Interviewer: This site on Proteus mirabilis phosphopantetheine adenylyltransferase mixes greasy side chains, charged groups and a strand. How does a 90-residue minibinder cover the grease while satisfying the polar groups?

The target is: MKNKAIYPGTFDPITYGHIDILTRAAGMFDTVLLAIAASARKNPMFSLEERVALAKEVTQHLPNVEVVGFCELMANFAKKQQATILIRGVRSVSDFEYEWQLANMNRHFAPDLDSVFLLPSQNLSFVSSSLIKDVARHDGDVSTFLPEVVATAMLQKLGKR

The starting binder is: MRVYLDIDLIADDEKAKEIMKEMLEVLFKHKVNEFFLSRMNSDDEDYYEVNVYMEEKDLEKIEKEYKKIFEKYGVEYEMAAKEDKEGLFR

Predicted starting complex, target first:
């Protein structure tokens, strides 16, 4: 089935790496939900509303992508959305090992939710949102990793404009 | 032209994980086929469906490398090259 897929994450903020994975997923599935988790690990830079708004702006060129926030167990949200495919980005072999373990756990809790692993392009594969934030905090140029509107928002949060 | 390798792999979870790690290393090493799609079947833990998308020019070398991996691990597999008719990758 060329189906409804879910791409969950914190997206604090969304990056070119996330957009790359999302673009490839959008070419594979009828609908892709970019699902932004309300709960953040610790002290997110952006509120849920801000993360959703930024993601919507930078993904509007992908007509079959829907951006939604959620605040429940991801497996439960996926069922409610009738998503049958869970999209995971894999940046390295060590990422794959971790994602493999999560996929096995998800098979236990949500047997109808298949995991699909996608690779970003090589130029974008090594940079996380956390690393990008650190670069920005130390006055590094983040424009290579973030759409202009997202980079501007990040600098404003850091008081750097 | 976009193509993909449609792979059915029979291996237990631990062996399948190691095989897919080597398959990913082939892609990274040759800087080709930046997409790797793997799917685990929830009803049969020893059966895996793997699709690997690439440009047609890369097919022969990737297919050859993958056969060497599967033979190294001694697993049953089916592998066929197919056209990406619907343009699912870019």

Designer: Every structure and binding outcome here is computed, not measured. Each trial alters the running best, initially the starting binder.

Interviewer: Binder Phe36 grazes target Phe117 and Leu118, while loop residue Met40 has no steady partner. Would F36Y+M40W mature affinity?

Designer: No, predicted affinity stays flat. The pose shifts and Tyr36 hydrogen-bonds to target Asp114, but binder Asp13 loses its salt bridge to target Arg107, perhaps an even trade.

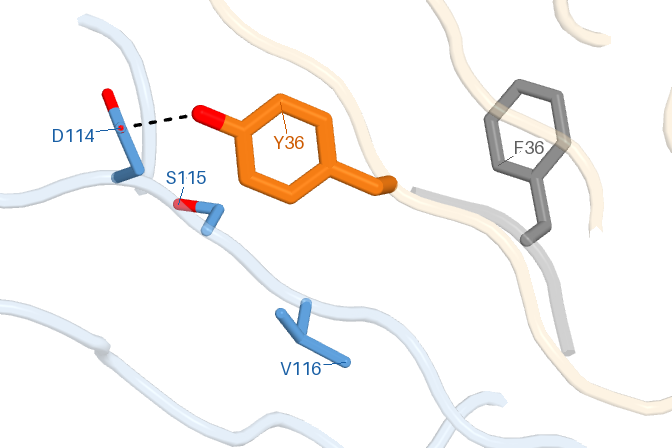
F36Y near target Asp114, Ser115 and Val116, with the old side chain overlaid in gray, the new in orange and target residues in blue. Only one of the repeated predictions is pictured each time, with dashes for its possible hydrogen bonds; only those that persist from model to model count as bonds in the text.

Interviewer: On the binder's first helix, Met20 and Leu24 together cover target Phe96, Trp100 and Leu119, and Leu27 brushes Leu119. Is M20R+L24V+L27I a downgrade?

Designer: Yes, a large predicted downgrade, with no reliable pose. Adding charge and shortening a leucine probably spoils the hydrophobic face.

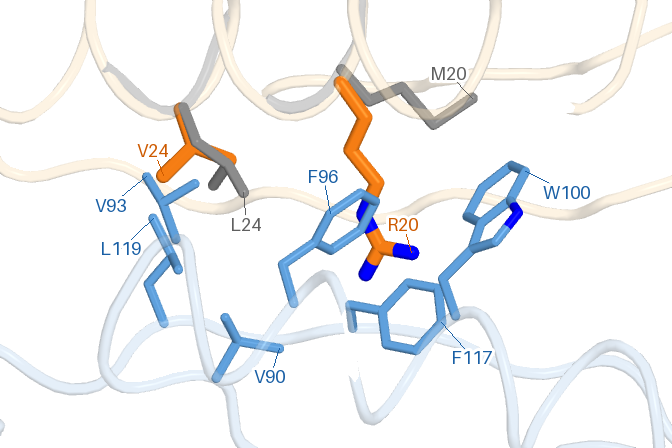
M20R+L24V overlaid on the earlier pose, near target Phe96, Trp100 and Leu119.

Interviewer: L24K+M40L+L88I changes that leucine, the unengaged Met40, and Leu88, which rests against target Gly27 and Met28. Would it strengthen the grip?

Designer: No, the predicted grip is far weaker and the placement uncertain. Lysine between target Phe96 and Leu119 is my main suspect.

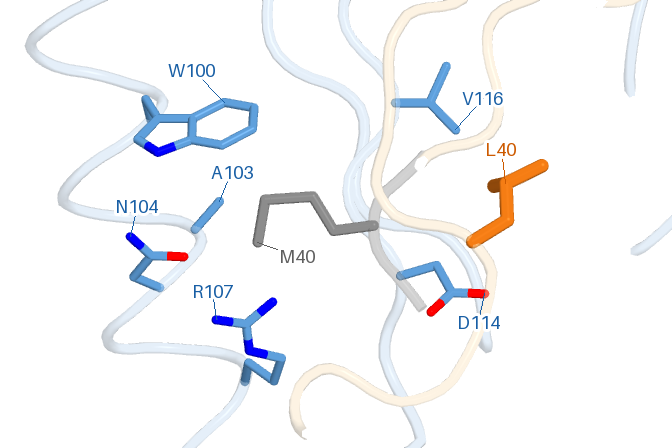
M40L overlaid on the earlier pose, near target Asn104, Arg107 and Asp114.

Interviewer: Binder Lys17 and Met20 lie against target Trp100, and Arg90 skims target Ala26 and Gly27. With K17R+M20L+R90H, gain, loss or no real change?

Designer: A predicted loss. Branched leucine may fit the aromatic rings less well than flexible methionine, but no dependable pose shows this.

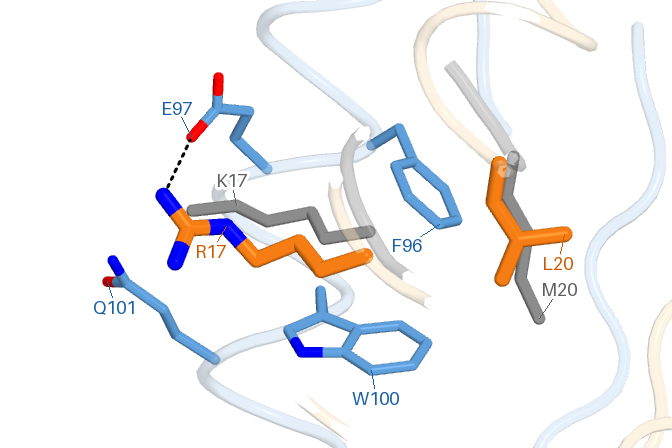
K17R+M20L near target Phe96, Glu97 and Trp100.

Interviewer: K17P+E34A+F35E replaces Lys17 again, plus Glu34, salt-bridged to target Arg24, and Phe35, lightly touching target Leu119. Does affinity mature?

Designer: No, predicted affinity erodes badly, leaving no convincing pose. Proline could disrupt the helix, and glutamate is a poor neighbor for leucine.

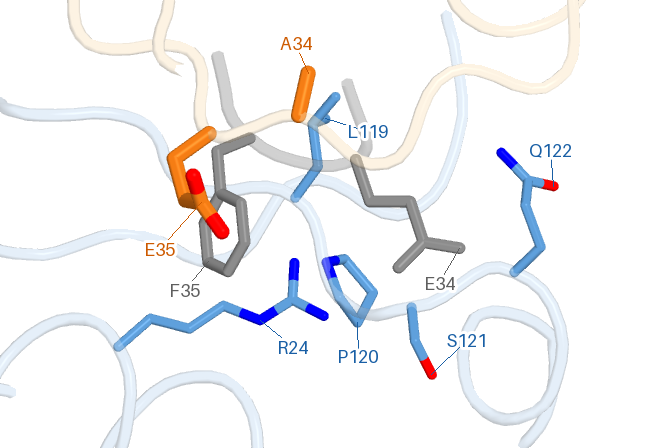
E34A+F35E overlaid on the earlier pose, near target Arg24 and Leu119.

Interviewer: Binder Lys21 lies across target Val93 and Phe96 and pairs with Glu97, while binder Leu88 meets target Met28. Is K21Y+L88E a step down?

Designer: Yes, a predicted downgrade, with docking uncertain. Losing a salt bridge and charging a nonpolar contact could both contribute.

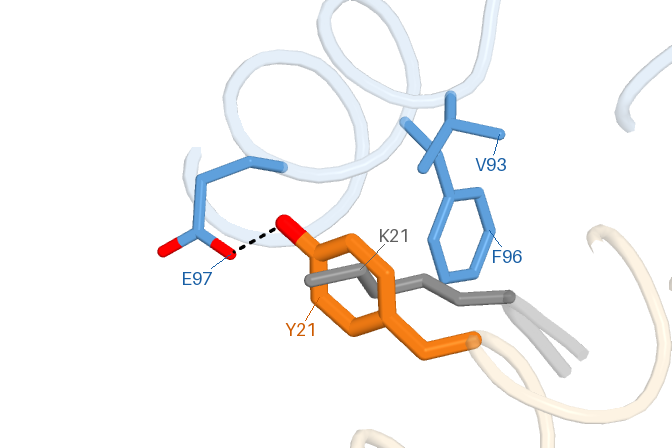
K21Y near target Val93, Phe96 and Glu97.

Interviewer: Binder Leu37 only grazes target Val116 and Phe117, as Ser42 does target Pro111 and Phe89 target Met28. Would L37I+S42V+F89I tighten the grip?

Designer: No, modelled binding stays roughly where it was. Ile37 contacts target Phe96 and Phe117 and pairs backbones with Ser115, while binder Asp13 swaps its salt bridge for hydrogen bonds. The contacts don't explain the standstill.

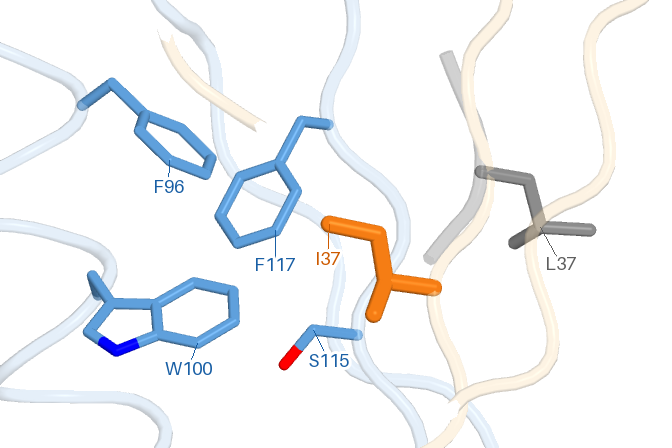
L37I near target Phe96, Ser115 and Phe117, with the old binder overlaid.

Interviewer: Say we introduce E34G+L37V+Y48I, replacing the glutamate paired with target Arg24, that lightly engaged leucine, and a tyrosine against target Trp100. Gain, loss or neither?

Designer: A predicted gain, and the new running best. Val37 meets target Val116, while Gly34 and Ile48 make little contact. Binder Asp13 leaves target Arg107 to hydrogen-bond with Trp100 and Asn104. Smaller side chains may let the binder settle differently, though no substitution can be singled out.

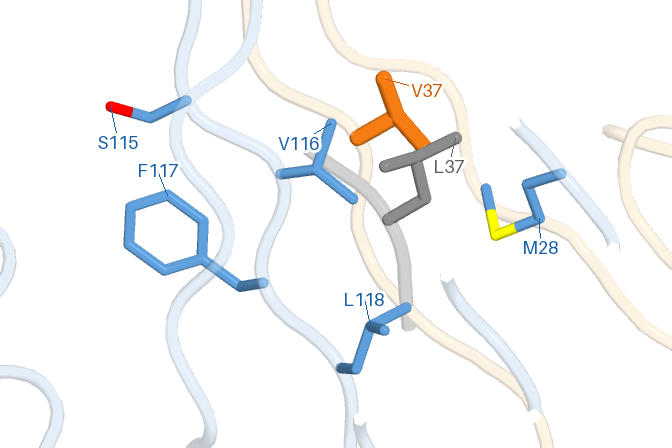
L37V near target Ser115, Val116 and Phe117.

Interviewer: Binder Phe36 now has side-chain and backbone contacts with target Phe117, and Val37 touches target Val116. Would F36K+V37L be affinity-maturing?

Designer: Yes, predicted affinity improves, and both carry forward. Lys36 takes over target Val116, and the restored Leu37 meets target Phe117. The binder's second strand may sit better this way, despite losing a backbone bond to target Ser115.

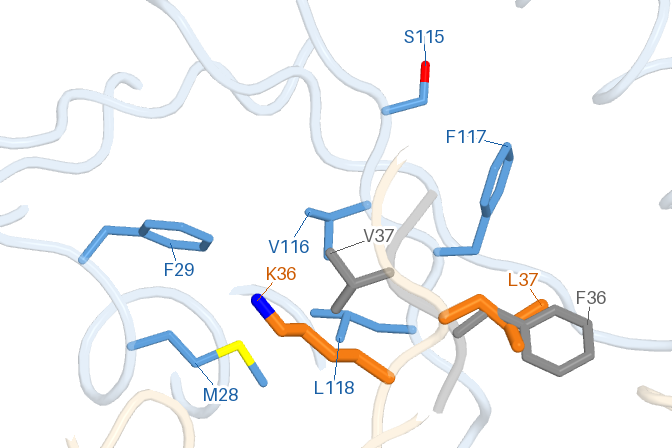
F36K+V37L near target Val116, Phe117 and Leu118.

Interviewer: Binder Leu24 now nestles among target Val93, Phe96 and Leu119, while Arg39 on a binder loop lacks a steady partner. Should L24E+R39L count as a downgrade?

Designer: Yes, a severe one in the prediction, with no trustworthy pose. Stripping water from a carboxylate in that greasy patch is probably costly.

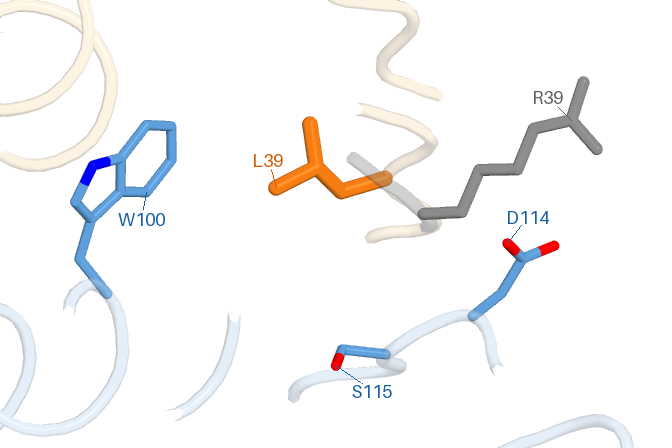
R39L overlaid on the earlier pose, near target Trp100, Asp114 and Ser115.

Interviewer: Binder Glu18 sits near the like-charged target Glu97, Phe28 covers target residues 91 to 93 and Leu119, and Lys36 touches target Val116. Would E18K+F28M+K36E strengthen binding?

Designer: No, the computed grip weakens sharply, and no clear pose emerges. Losing the ring, or placing an acid near target Asp114, may outweigh any relief of repulsion.

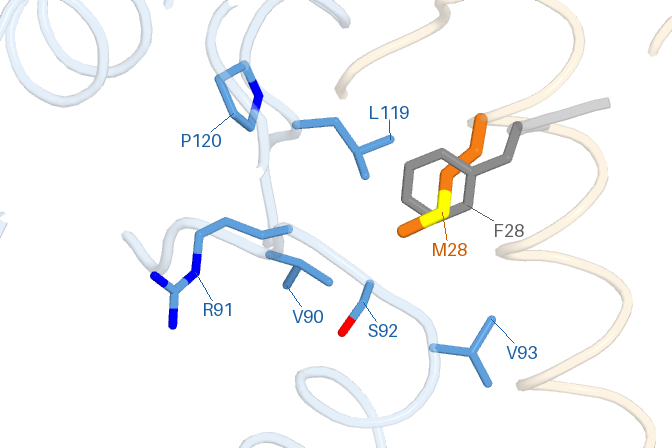
F28M near target Arg91, Ser92, Val93 and Leu119.

Interviewer: M20E+L27F+R39Y replaces the methionine on target Phe96 and Trp100, the leucine skimming target Leu119, and the unengaged arginine. Gain, loss or no change?

Designer: A large predicted loss, without a credible pose. Both charges tried at binder position 20 accompany losses, suggesting it needs a nonpolar residue, though neither is tested alone.

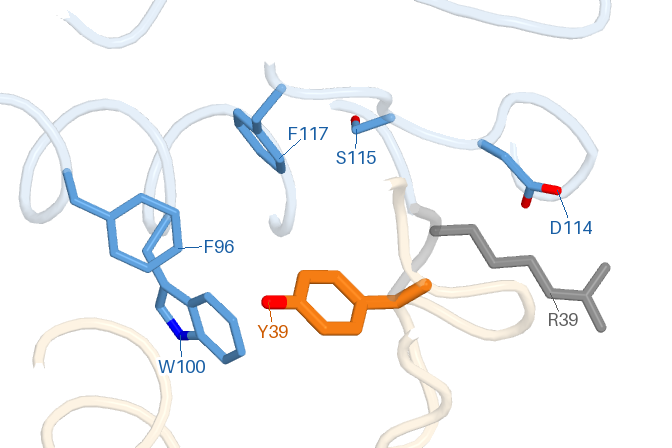
R39Y overlaid on the earlier pose, near target Trp100, Asp114 and Phe117.

Interviewer: Binder Asp13 hydrogen-bonds to target Trp100 and Asn104, while the binder's Leu24 fills its greasy patch and Asp43 has no lasting contact. Would D13F+L24N+D43Q mature affinity?

Designer: No, expected affinity falls steeply, and the pose is unresolved. Phenylalanine cannot keep those hydrogen bonds, and asparagine probably replaces leucine poorly.

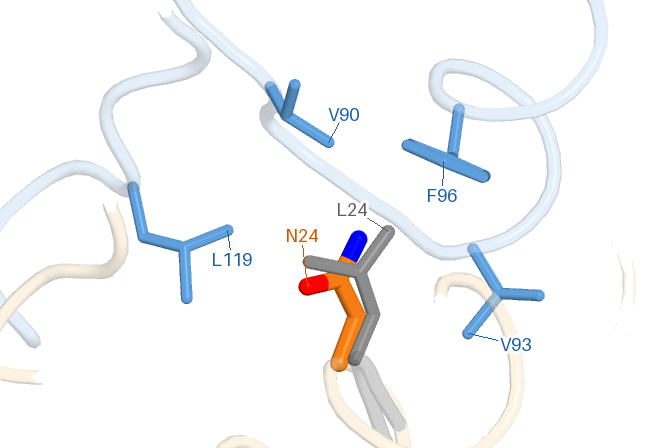
L24N near target Val90, Val93, Phe96 and Leu119.

Interviewer: Binder Lys21 touches target Val93 and salt-bridges to Glu97, and binder Met40 remains unengaged. Is K21M+M40K a downgrade?

Designer: No, a predicted upgrade that becomes the running best. Met21 lies against target Val93 and Glu97, while Lys40 reaches target Asp112 and salt-bridges to Asp114. Binder Glu18 also no longer sits close to target Glu97. Better charge pairing plausibly helps, but the substitutions aren't separated.

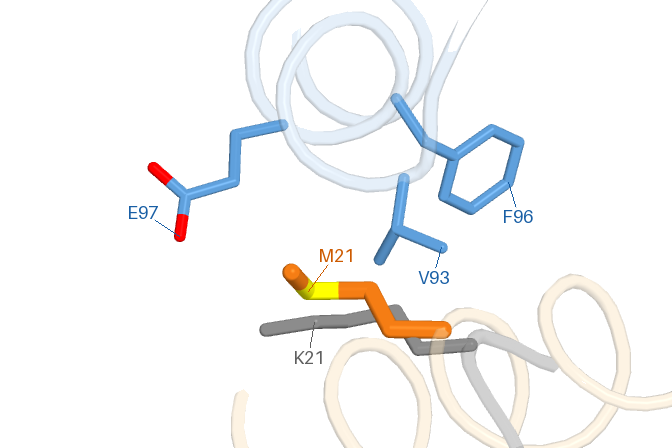
K21M near target Val93, Phe96 and Glu97.

Interviewer: Binder Asn33 and Glu45 make backbone hydrogen bonds to target Leu119 and Arg107, respectively. Binder Arg39 now touches target Trp100, Asn104 and the like-charged Arg107. Would N33Q+R39H+E45P improve the grip?

Designer: No, predicted binding barely moves, so the running best stands. Both backbone bonds persist, and His39 hydrogen-bonds to target Ala103 and Arg107, perhaps merely replacing what arginine offers.

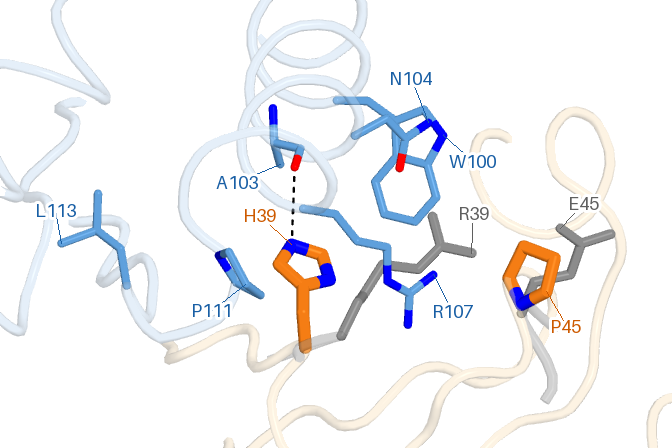
R39H+E45P near target Trp100, Ala103, Asn104 and Arg107.

Interviewer: Binder Gly34 makes little contact, while Phe35 and Leu37 together cover target Phe96, Trp100 and Phe117 and pair with the target strand. Does G34A+F35N+L37F bring gain, loss or neither?

Designer: A large predicted loss. Asn35 hydrogen-bonds to target Arg24, and Phe37 pairs with target Phe117 instead of Ser115. Binder Asn33 loses its backbone bond to target Leu119. The strand seems to slip out of register, sacrificing aromatic packing.

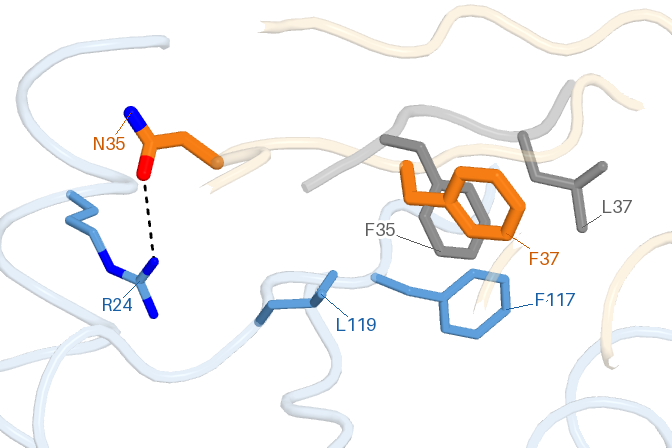
F35N+L37F near target Arg24, Phe117 and Leu119, with the old binder overlaid.

Interviewer: Binder Leu27 still skims target Leu119, and the binder's Asn33 and Glu45 hold their backbone bonds. Would L27E+N33Q+E45P mature affinity?

Designer: Yes, predicted affinity rises, and all three are kept. Gln33 adds a backbone hydrogen bond to target Arg24, Pro45 retains the bond to target Arg107, and Glu27 stays peripheral. N33Q+E45P is neutral alongside R39H, so adding Glu27 or keeping Arg39 may matter, but the contacts don't settle which.

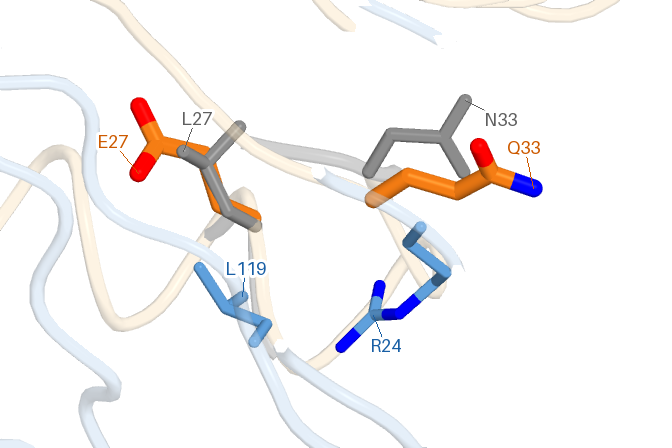
L27E+N33Q near target Arg24 and Leu119.

Interviewer: Binder Lys17 rests on target Trp100, and Phe28 spans target residues 90 to 93, Leu119 and Pro120. Is K17L+F28S a downgrade?

Designer: Yes, a large predicted downgrade. Leu17 adds contact with target Phe96 and Glu97, but Ser28 scarcely reaches target Leu119. Losing the aromatic anchor probably dominates, consistent with the trial containing F28M.

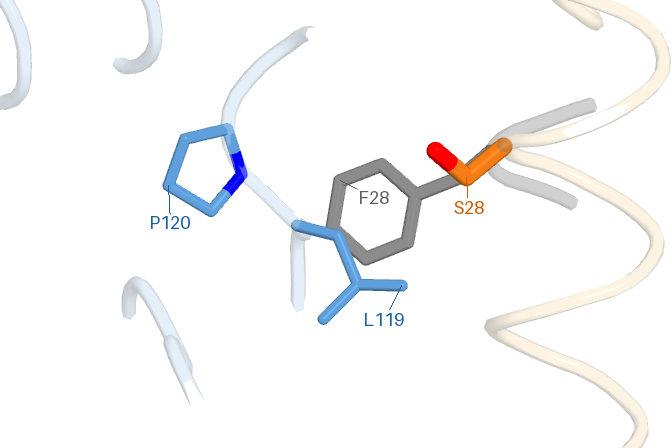
F28S near target Leu119 and Pro120, with the old binder overlaid.

Interviewer: Which design is best overall?

Designer: The one carrying K21M+L27E+N33Q+E34G+F36K+M40K+E45P+Y48I, predicted to bind far better than the start, with a confidently modelled interface.

Its sequence is: MRVYLDIDLIADDEKAKEIMMEMLEVEFKHKVQGFKLSRKNSDDPDYIEVNVYMEEKDLEKIEKEYKKIFEKYGVEYEMAAKEDKEGLFR

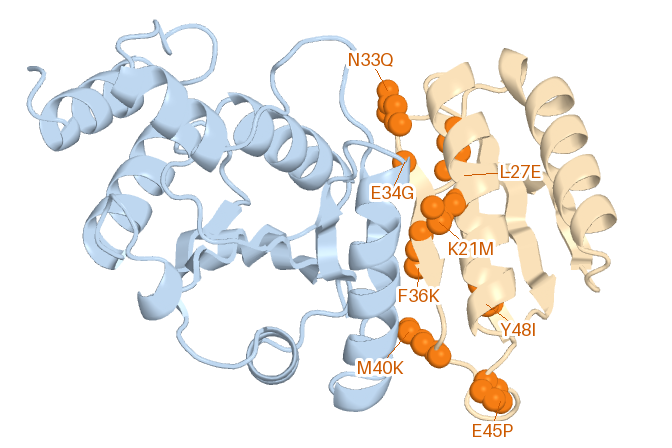
The final complex, with the target pale blue, the binder pale orange and side chains differing from the start as orange spheres.

Interviewer: So what does this target want from a binder?

Designer: The predictions favor a nonpolar helix face, with binder Met20, Met21 and Leu24 covering target Val93, Phe96, Trp100 and Leu119, and aromatic Phe28 reaching the neighboring target loops. They favor backbone pairing through binder positions 33, 35 and 37, with hydrophobic Phe35 and Leu37 against target Phe117. Around that core, binder Lys36 and Lys40 complement target Asp114, and binder Asp13 accepts hydrogen bonds from target Trp100 and Asn104.

They disfavor charge at binder position 20, polar residues at 24 or 35, losing the ring at 28, and proline within the first helix. Since every trial combines substitutions, these single-position preferences remain inferences.